How do you get a nanobody to grip a surface where hydrophobic side chains sit right beside carboxylates and exposed backbone? That is the problem posed by this site on a DUF6894 domain-containing protein from Methylobacterium: the binder has to cover the greasy parts without leaving polar groups buried and unpaired.

Target sequence: MPRYFFDVMDSTQSVPDEAGLDCRDLGEACRQAHALIAEAMSGPESTRIDWCAWRVEVRDEARGLVFTVPFLPR

Starting nanobody: EVQLLESGGGLVQPGGSLRLSCAASGRTADINALGWFRQAPGKGREFVATIGKSSGITYYGDSVKGRFTISRDNSKNTAYLQMNSLRAEDTAVYYCAAFDGVLFAIRRSGEEYYWGQGTQVTVSS

Every structure here, and every shift up or down in binding, is a computational prediction that no experiment has checked. Numbering runs sequentially along each chain and follows no antibody scheme.

At the start, the binder's CDR2 lies against a target helix, with Lys53, Ser54 and Ser55 making backbone hydrogen bonds to target Glu39. Binder Ile57 and Leu103 reach hydrophobic patches, while framework Lys65 forms a salt bridge with target Glu18. All swaps are in the binder, and each mutant is built on and compared with the current lead, the best design so far.

Aspartate in place of Arg107, in CDR3, ranks about level with the start. Arginine only grazes target Ile49 and aspartate only grazes target Gln13, so the position seems too peripheral for charge reversal to matter. The swap is not kept.

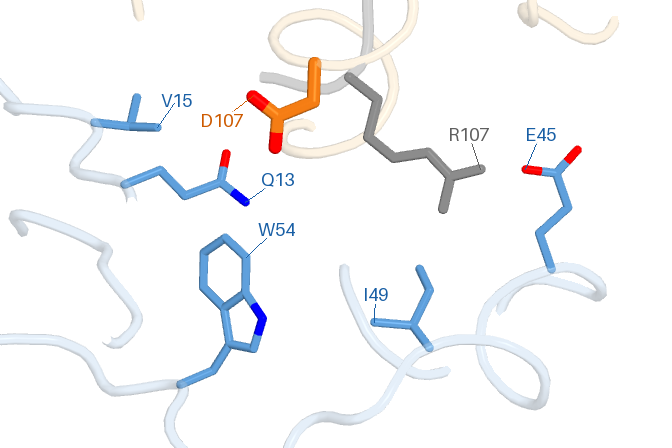
Aspartate in place of Arg107, with the old side chain gray, the new one orange, and target residues including Gln13 and Ile49 blue. Only one of the repeated predictions is pictured each time, with dashes for its possible hydrogen bonds; the text counts only contacts that most of the models share.

Proline in place of Ser55 with arginine in place of Leu103 underperforms in silico, and no reliable pose emerges. Ser55 hydrogen-bonds to target Glu39, while CDR3's Leu103 nestles among target Val8, Ala40, Trp51 and Phe71. Proline lacks both hydroxyl and backbone NH, and arginine brings charge to a greasy patch, so either could be responsible.

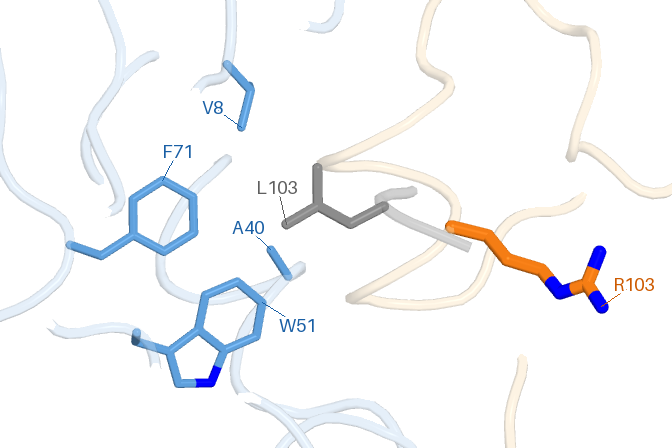
Arginine in place of Leu103, with target Val8, Ala40, Trp51 and Phe71.

Asparagine in place of Gly101, plus prolines in place of Val102 and Ala105, ranks higher, and all three are carried forward. Glancing contacts become real packing: Asn101 on target Ala40, and Pro102 on target Leu36 and Glu39. Pro105 has no steady partner, though the prolines may stiffen CDR3. Elsewhere, binder Gly56 gains a backbone hydrogen bond to target Gln32, and binder Leu103 loses target Trp51. No single swap can be credited.

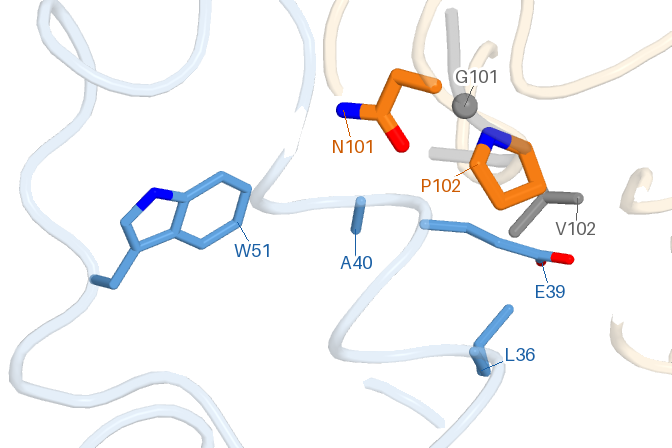
Proline in place of Val102 and asparagine in place of Gly101, with target Leu36, Glu39 and Ala40.

Isoleucine in place of Asn101 ranks far lower than this new lead. Asparagine rests on target Ala40, whereas the mutant cannot be placed with confidence. A rigid, beta-branched side chain may fit this stretch of loop poorly.

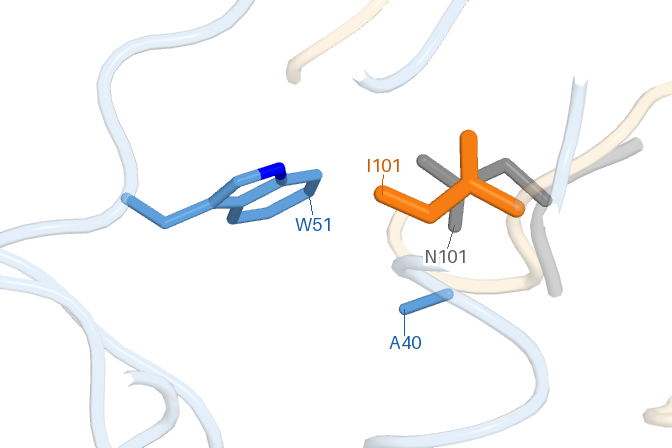
Isoleucine in place of Asn101, with target Ala40 and Trp51.

A mutant with valine in place of Gly56, glutamine in place of Ile57 and valine in place of Leu103 underperforms badly in silico, with no dependable pose. In the lead, Gly56 bonds to target Gln32, Ile57 covers target Phe6, Gln32 and Leu36, and Leu103 also reaches that leucine. Making one hydrophobic anchor polar while shortening the other plausibly undermines both.

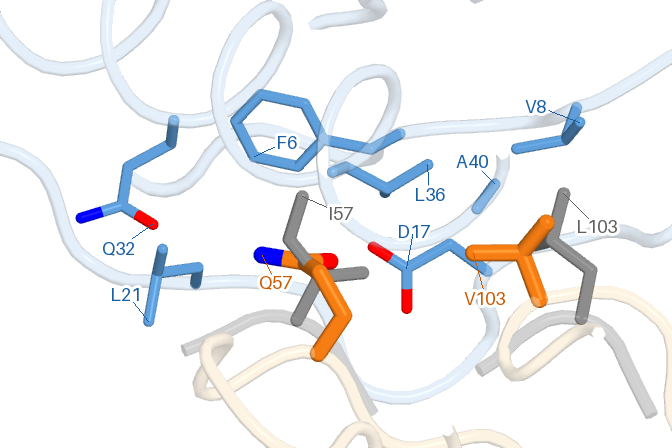
Glutamine in place of Ile57 and valine in place of Leu103, with target Phe6, Val8 and Leu36.

Serine in place of Gly56, glycine in place of Asp100 and tryptophan in place of Pro102 together rank lower. Ser56 reaches target Leu21, and Trp102 spreads over target Val8, Leu36, Glu39 and Ala40, hydrogen-bonding to the Leu36 backbone. However, position 100 lets go of target Gly43 and Pro44, and binder Leu103 trades target Phe71 for Trp51 and Trp54. Those shifts, or a floppier loop, may outweigh the added contact.

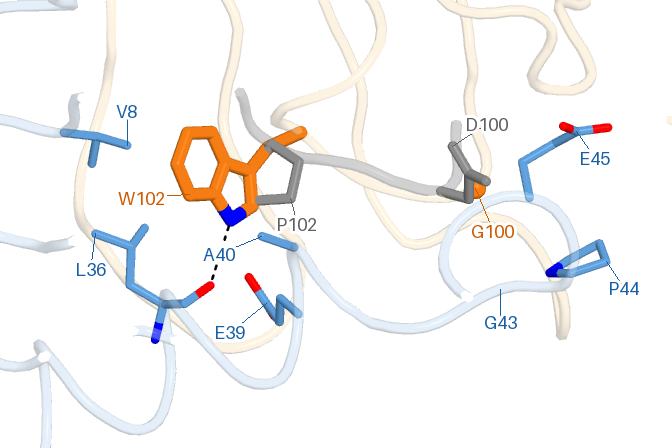
Tryptophan in place of Pro102 and glycine in place of Asp100, with target Leu36, Glu39, Gly43 and Pro44.

With isoleucine in place of Tyr59, in CDR2, the design underperforms in silico. Tyrosine hydrogen-bonds to the backbone of target Phe6 and lies along target Val15, Pro16 and Asp17. Isoleucine merely brushes Val15, and the hydrogen bonds of binder Ser54 and Ser55 rearrange. The ring's reach and its hydroxyl probably both count.

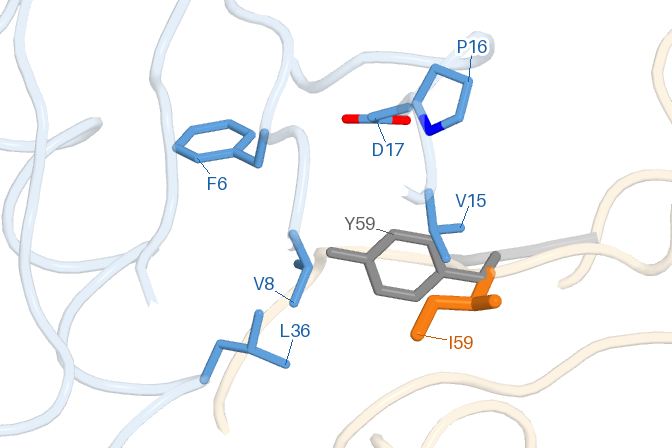
Isoleucine in place of Tyr59, with target Phe6, Val15, Pro16 and Asp17.

Pairing serine in place of Gly56 with tryptophan in place of Glu112 ranks far lower and leaves the pose unresolved. Gly56 bonds to target Gln32, and CDR3's Glu112 leans on target Pro44 near Glu45. Removing that like-charge pairing sounds helpful, but tryptophan may be too bulky here. Ser56 allowed a pose earlier, which points tentatively to the tryptophan.

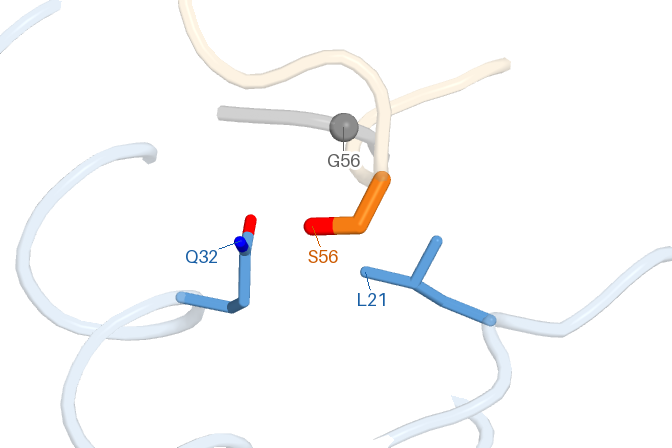
Serine in place of Gly56, laid onto the earlier design's pose, with target Leu21 and Gln32.

Histidine in place of Asn32 with phenylalanine in place of Ile106 underperforms heavily in silico. CDR1's Asn32 touches target Glu39 and hydrogen-bonds to target Ser42, while Ile106 sits against target Trp54. The larger rings may disturb these fits, but there is no trustworthy pose to check.

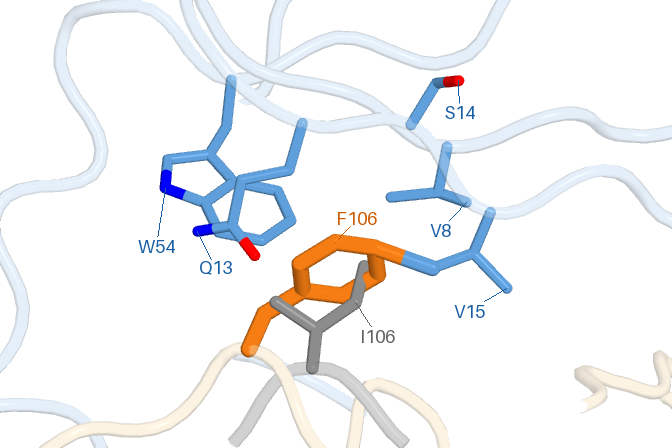
Phenylalanine in place of Ile106, with target Val8, Val15 and Trp54.

Tyrosine in place of Pro102, on its own, ranks far lower. Proline fits against target Leu36 and Glu39, and the tyrosine mutant finds no convincing placement. Since the tryptophan-containing mutant kept a pose, bulk alone is an incomplete explanation, and losing proline's backbone restraint may contribute.

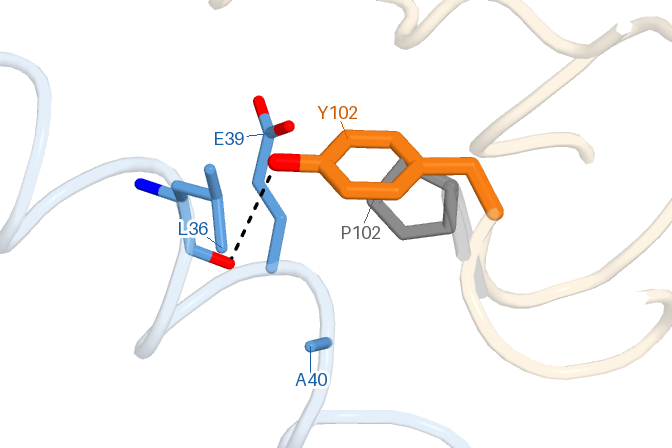
Tyrosine in place of Pro102, with target Leu36, Glu39 and Ala40.

Combining isoleucine in place of Gly52, arginine in place of Ser54 and methionine in place of Asp100 underperforms by a wide margin in silico. In the lead, Gly52 skims target Glu39, Ser54 bonds to it, and Asp100 lies on target Gly43 and Pro44. Crowding around Glu39 is a reasonable guess, though the mutant's pose is uncertain.

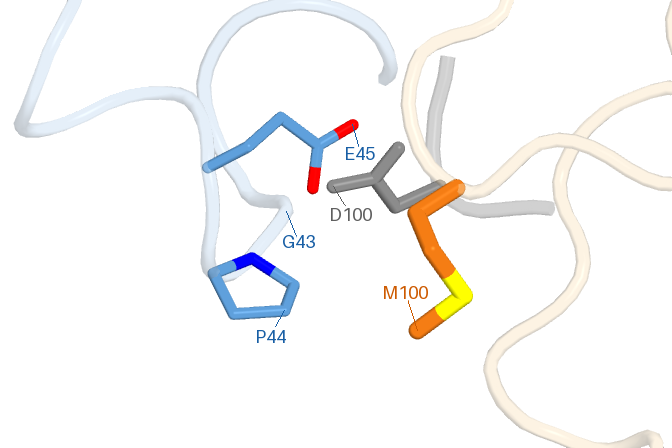
Methionine in place of Asp100, with target Gly43, Pro44 and Glu45.

Leucine in place of Gly52 with tyrosine in place of Glu112 ranks far lower, again without a credible pose. One swap adds bulk beside target Glu39, and the other puts a ring by target Pro44 and Glu45. Both echo earlier losses, but neither is tested alone.

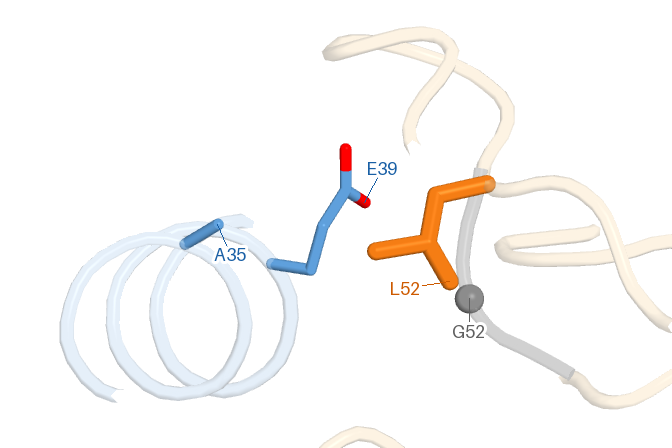
Leucine in place of Gly52, with target Ala35 and Glu39.

Asparagine in place of Lys53, tyrosine in place of Ile106 and tryptophan in place of Ser109 jointly underperform in silico. Asn53 keeps the backbone bond to target Glu39, and position 106 moves from target Trp54 to Val15. Previously unengaged, position 109 now meets target Ile49, Trp51 and Trp54, and binder Arg107 also reaches Trp54. These contacts don't explain the drop.

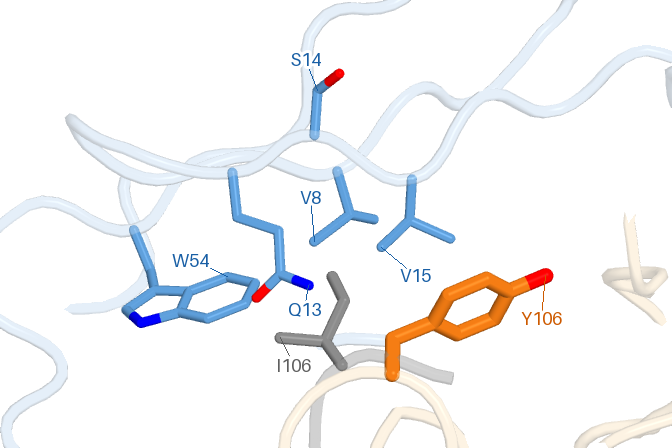
Tyrosine in place of Ile106, with target Val15 and Trp54.

Put threonine in place of Ser54, arginine in place of Ser55 and tyrosine in place of Glu111, and the mutant ranks far lower, with no settled pose. Both serines hold target Glu39, and Ser55 tucks against target Ala35 and Leu36, where arginine probably lacks room. Any relief from removing Glu111's charge near target Glu45 evidently does not compensate.

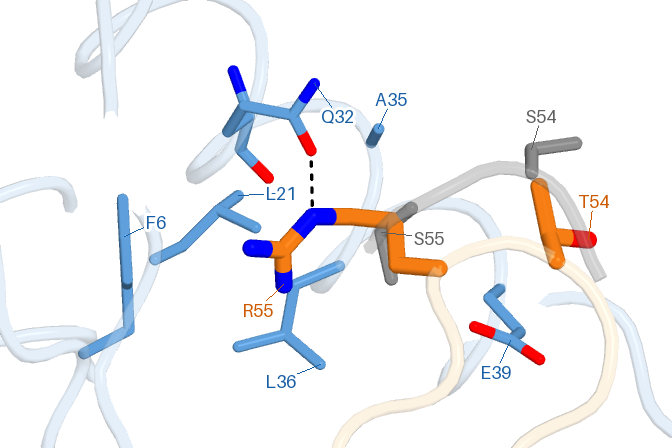
Arginine in place of Ser55 and threonine in place of Ser54, with target Ala35, Leu36 and Glu39.

Histidine in place of Ser55, methionine in place of Tyr59 and isoleucine in place of Pro102 underperform severely in silico. No reliable complex is predicted. The mutant gives up the serine hydroxyl at target Glu39, the tyrosine at target Phe6 and the proline at target Leu36 all at once, so the blame cannot be divided.

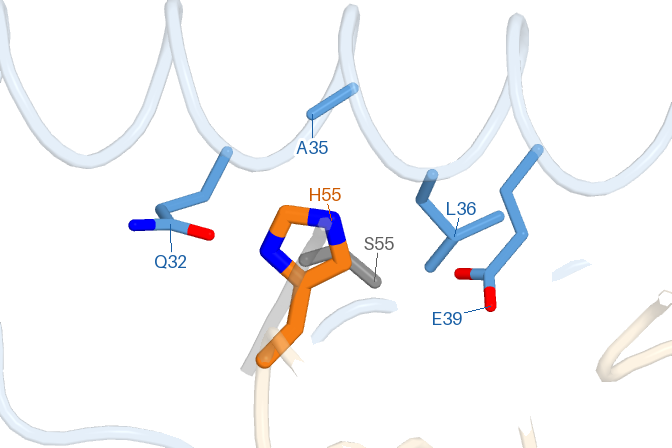
Histidine in place of Ser55, with target Gln32, Ala35, Leu36 and Glu39.

Phenylalanine in place of Gly56 outperforms the current lead in silico and is kept. The backbone hydrogen bond to target Gln32 survives, and the ring adds packing against target Leu21. The likely benefit is extra hydrophobic burial with the polar contact intact. Earlier swaps here came bundled with others, so they never showed that glycine was required.

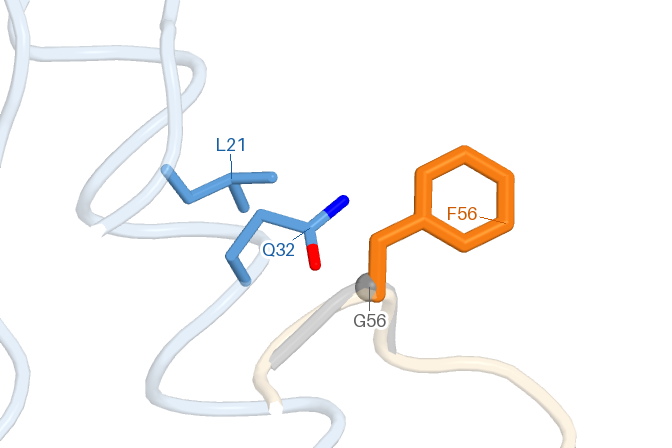
Phenylalanine in place of Gly56, with target Leu21 and Gln32.

Valine in place of Pro102 with leucine in place of Ser109 ranks far lower. Val102 retains target Leu36 but loses Glu39, and position 109 exchanges the hydrogen bond it makes to target Glu45 in this lead for contact with target Ile49. Binder Phe56 also loses target Leu21 and Gln32, suggesting that CDR3 changes can unseat CDR2.

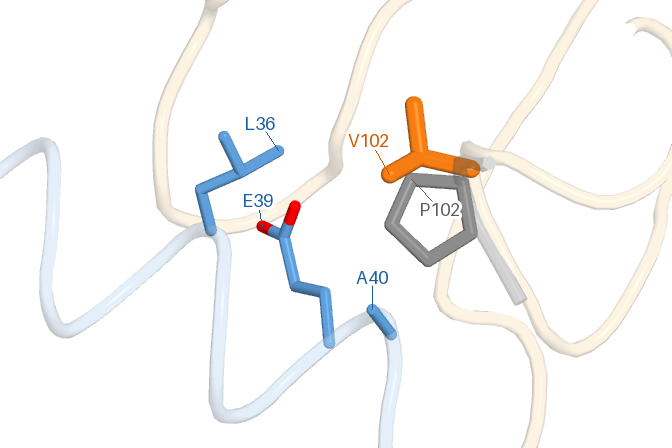
Valine in place of Pro102, with target Leu36, Glu39 and Ala40.

Glycine in place of Ile31 with tyrosine in place of Asp100 ranks higher and becomes the current lead. Position 31, in CDR1, has no steady target contact either way. Asp100 hydrogen-bonds to the backbone of target Glu45 but also puts like charges close together. Tyrosine gives up both while still covering target Gly43 and Pro44. Less repulsion may explain the gain, although Gly31 could contribute through loop shape.

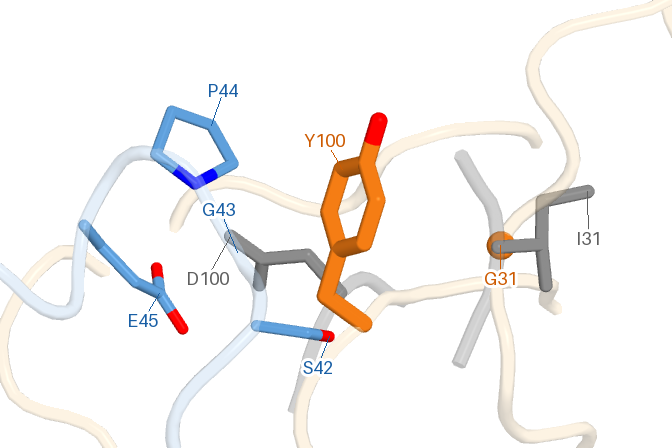
Tyrosine in place of Asp100 and glycine in place of Ile31, with target Gly43, Pro44 and Glu45.

Tyrosine in place of Ile57, alanine in place of Arg108 and tyrosine in place of Ser109 underperform sharply in silico. Tyr57 keeps target Phe6 and Leu36 but trades Gln32 for Asp17, Tyr109 reaches target Ile49, and position 108 stays unengaged. Binder Ser55 and Asn101 gain hydrogen bonds, yet Phe56 loses its bond to target Gln32, and Tyr59 loses its bond to target Phe6 and its contact with Pro16. The larger ring at 57 may be displacing its neighbours.

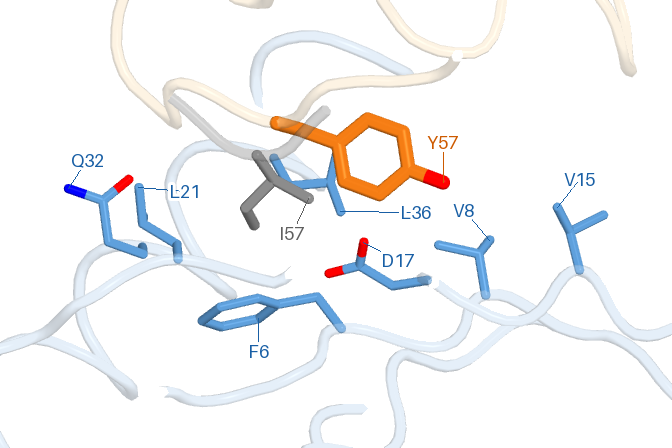
Tyrosine in place of Ile57, with target Phe6, Asp17, Gln32 and Leu36.

The best design overall carries Gly31, Phe56, Tyr100, Asn101, Pro102 and Pro105. It ranks far higher than the start, and its interface is predicted with moderate confidence.

Final sequence: EVQLLESGGGLVQPGGSLRLSCAASGRTADGNALGWFRQAPGKGREFVATIGKSSFITYYGDSVKGRFTISRDNSKNTAYLQMNSLRAEDTAVYYCAAFYNPLFPIRRSGEEYYWGQGTQVTVSS

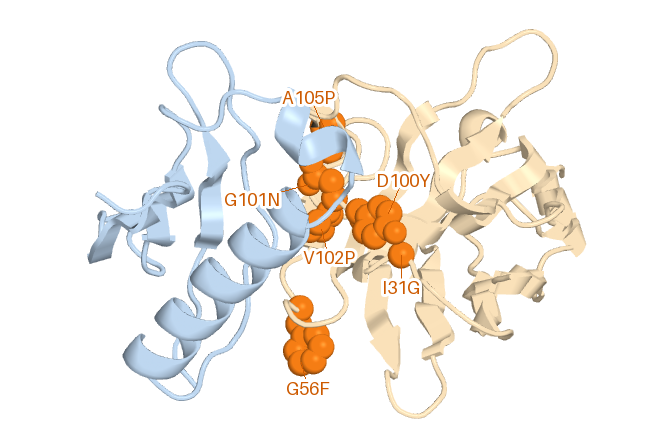
The whole final complex, with the target pale blue, the binder pale orange and side chains that differ from the start as orange spheres.

For this target, the predictions favor a CDR2 whose backbone at 53 to 55 holds target Glu39, with small residues at 52, 54 and 55. Around that polar centre they favor fitted hydrophobic side chains: phenylalanine at 56 for target Leu21, isoleucine at 57 for target Phe6 and Leu36, and leucine at 103 for target Val8, Ala40 and Phe71. Tyrosine at 59 supplies both packing and a hydrogen bond, asparagine at 101 and proline at 102 suit the helix face, and a neutral ring at 100 suits target Gly43 and Pro44. Binder Asn32, Lys65 and Ile106 complete the rim, at target Ser42, Glu18 and Trp54 respectively.

The preferences at 56, 59, 101 and 102 rest on single swaps, while the others are less certain. The predictions argue against crowding target Glu39, charging or shortening the hydrophobic anchors, replacing Pro102, and putting large rings at 57 or 112. They also warn against chasing new contacts with bulk at 109, since every mutant that reaches target Ile49 that way ranks lower.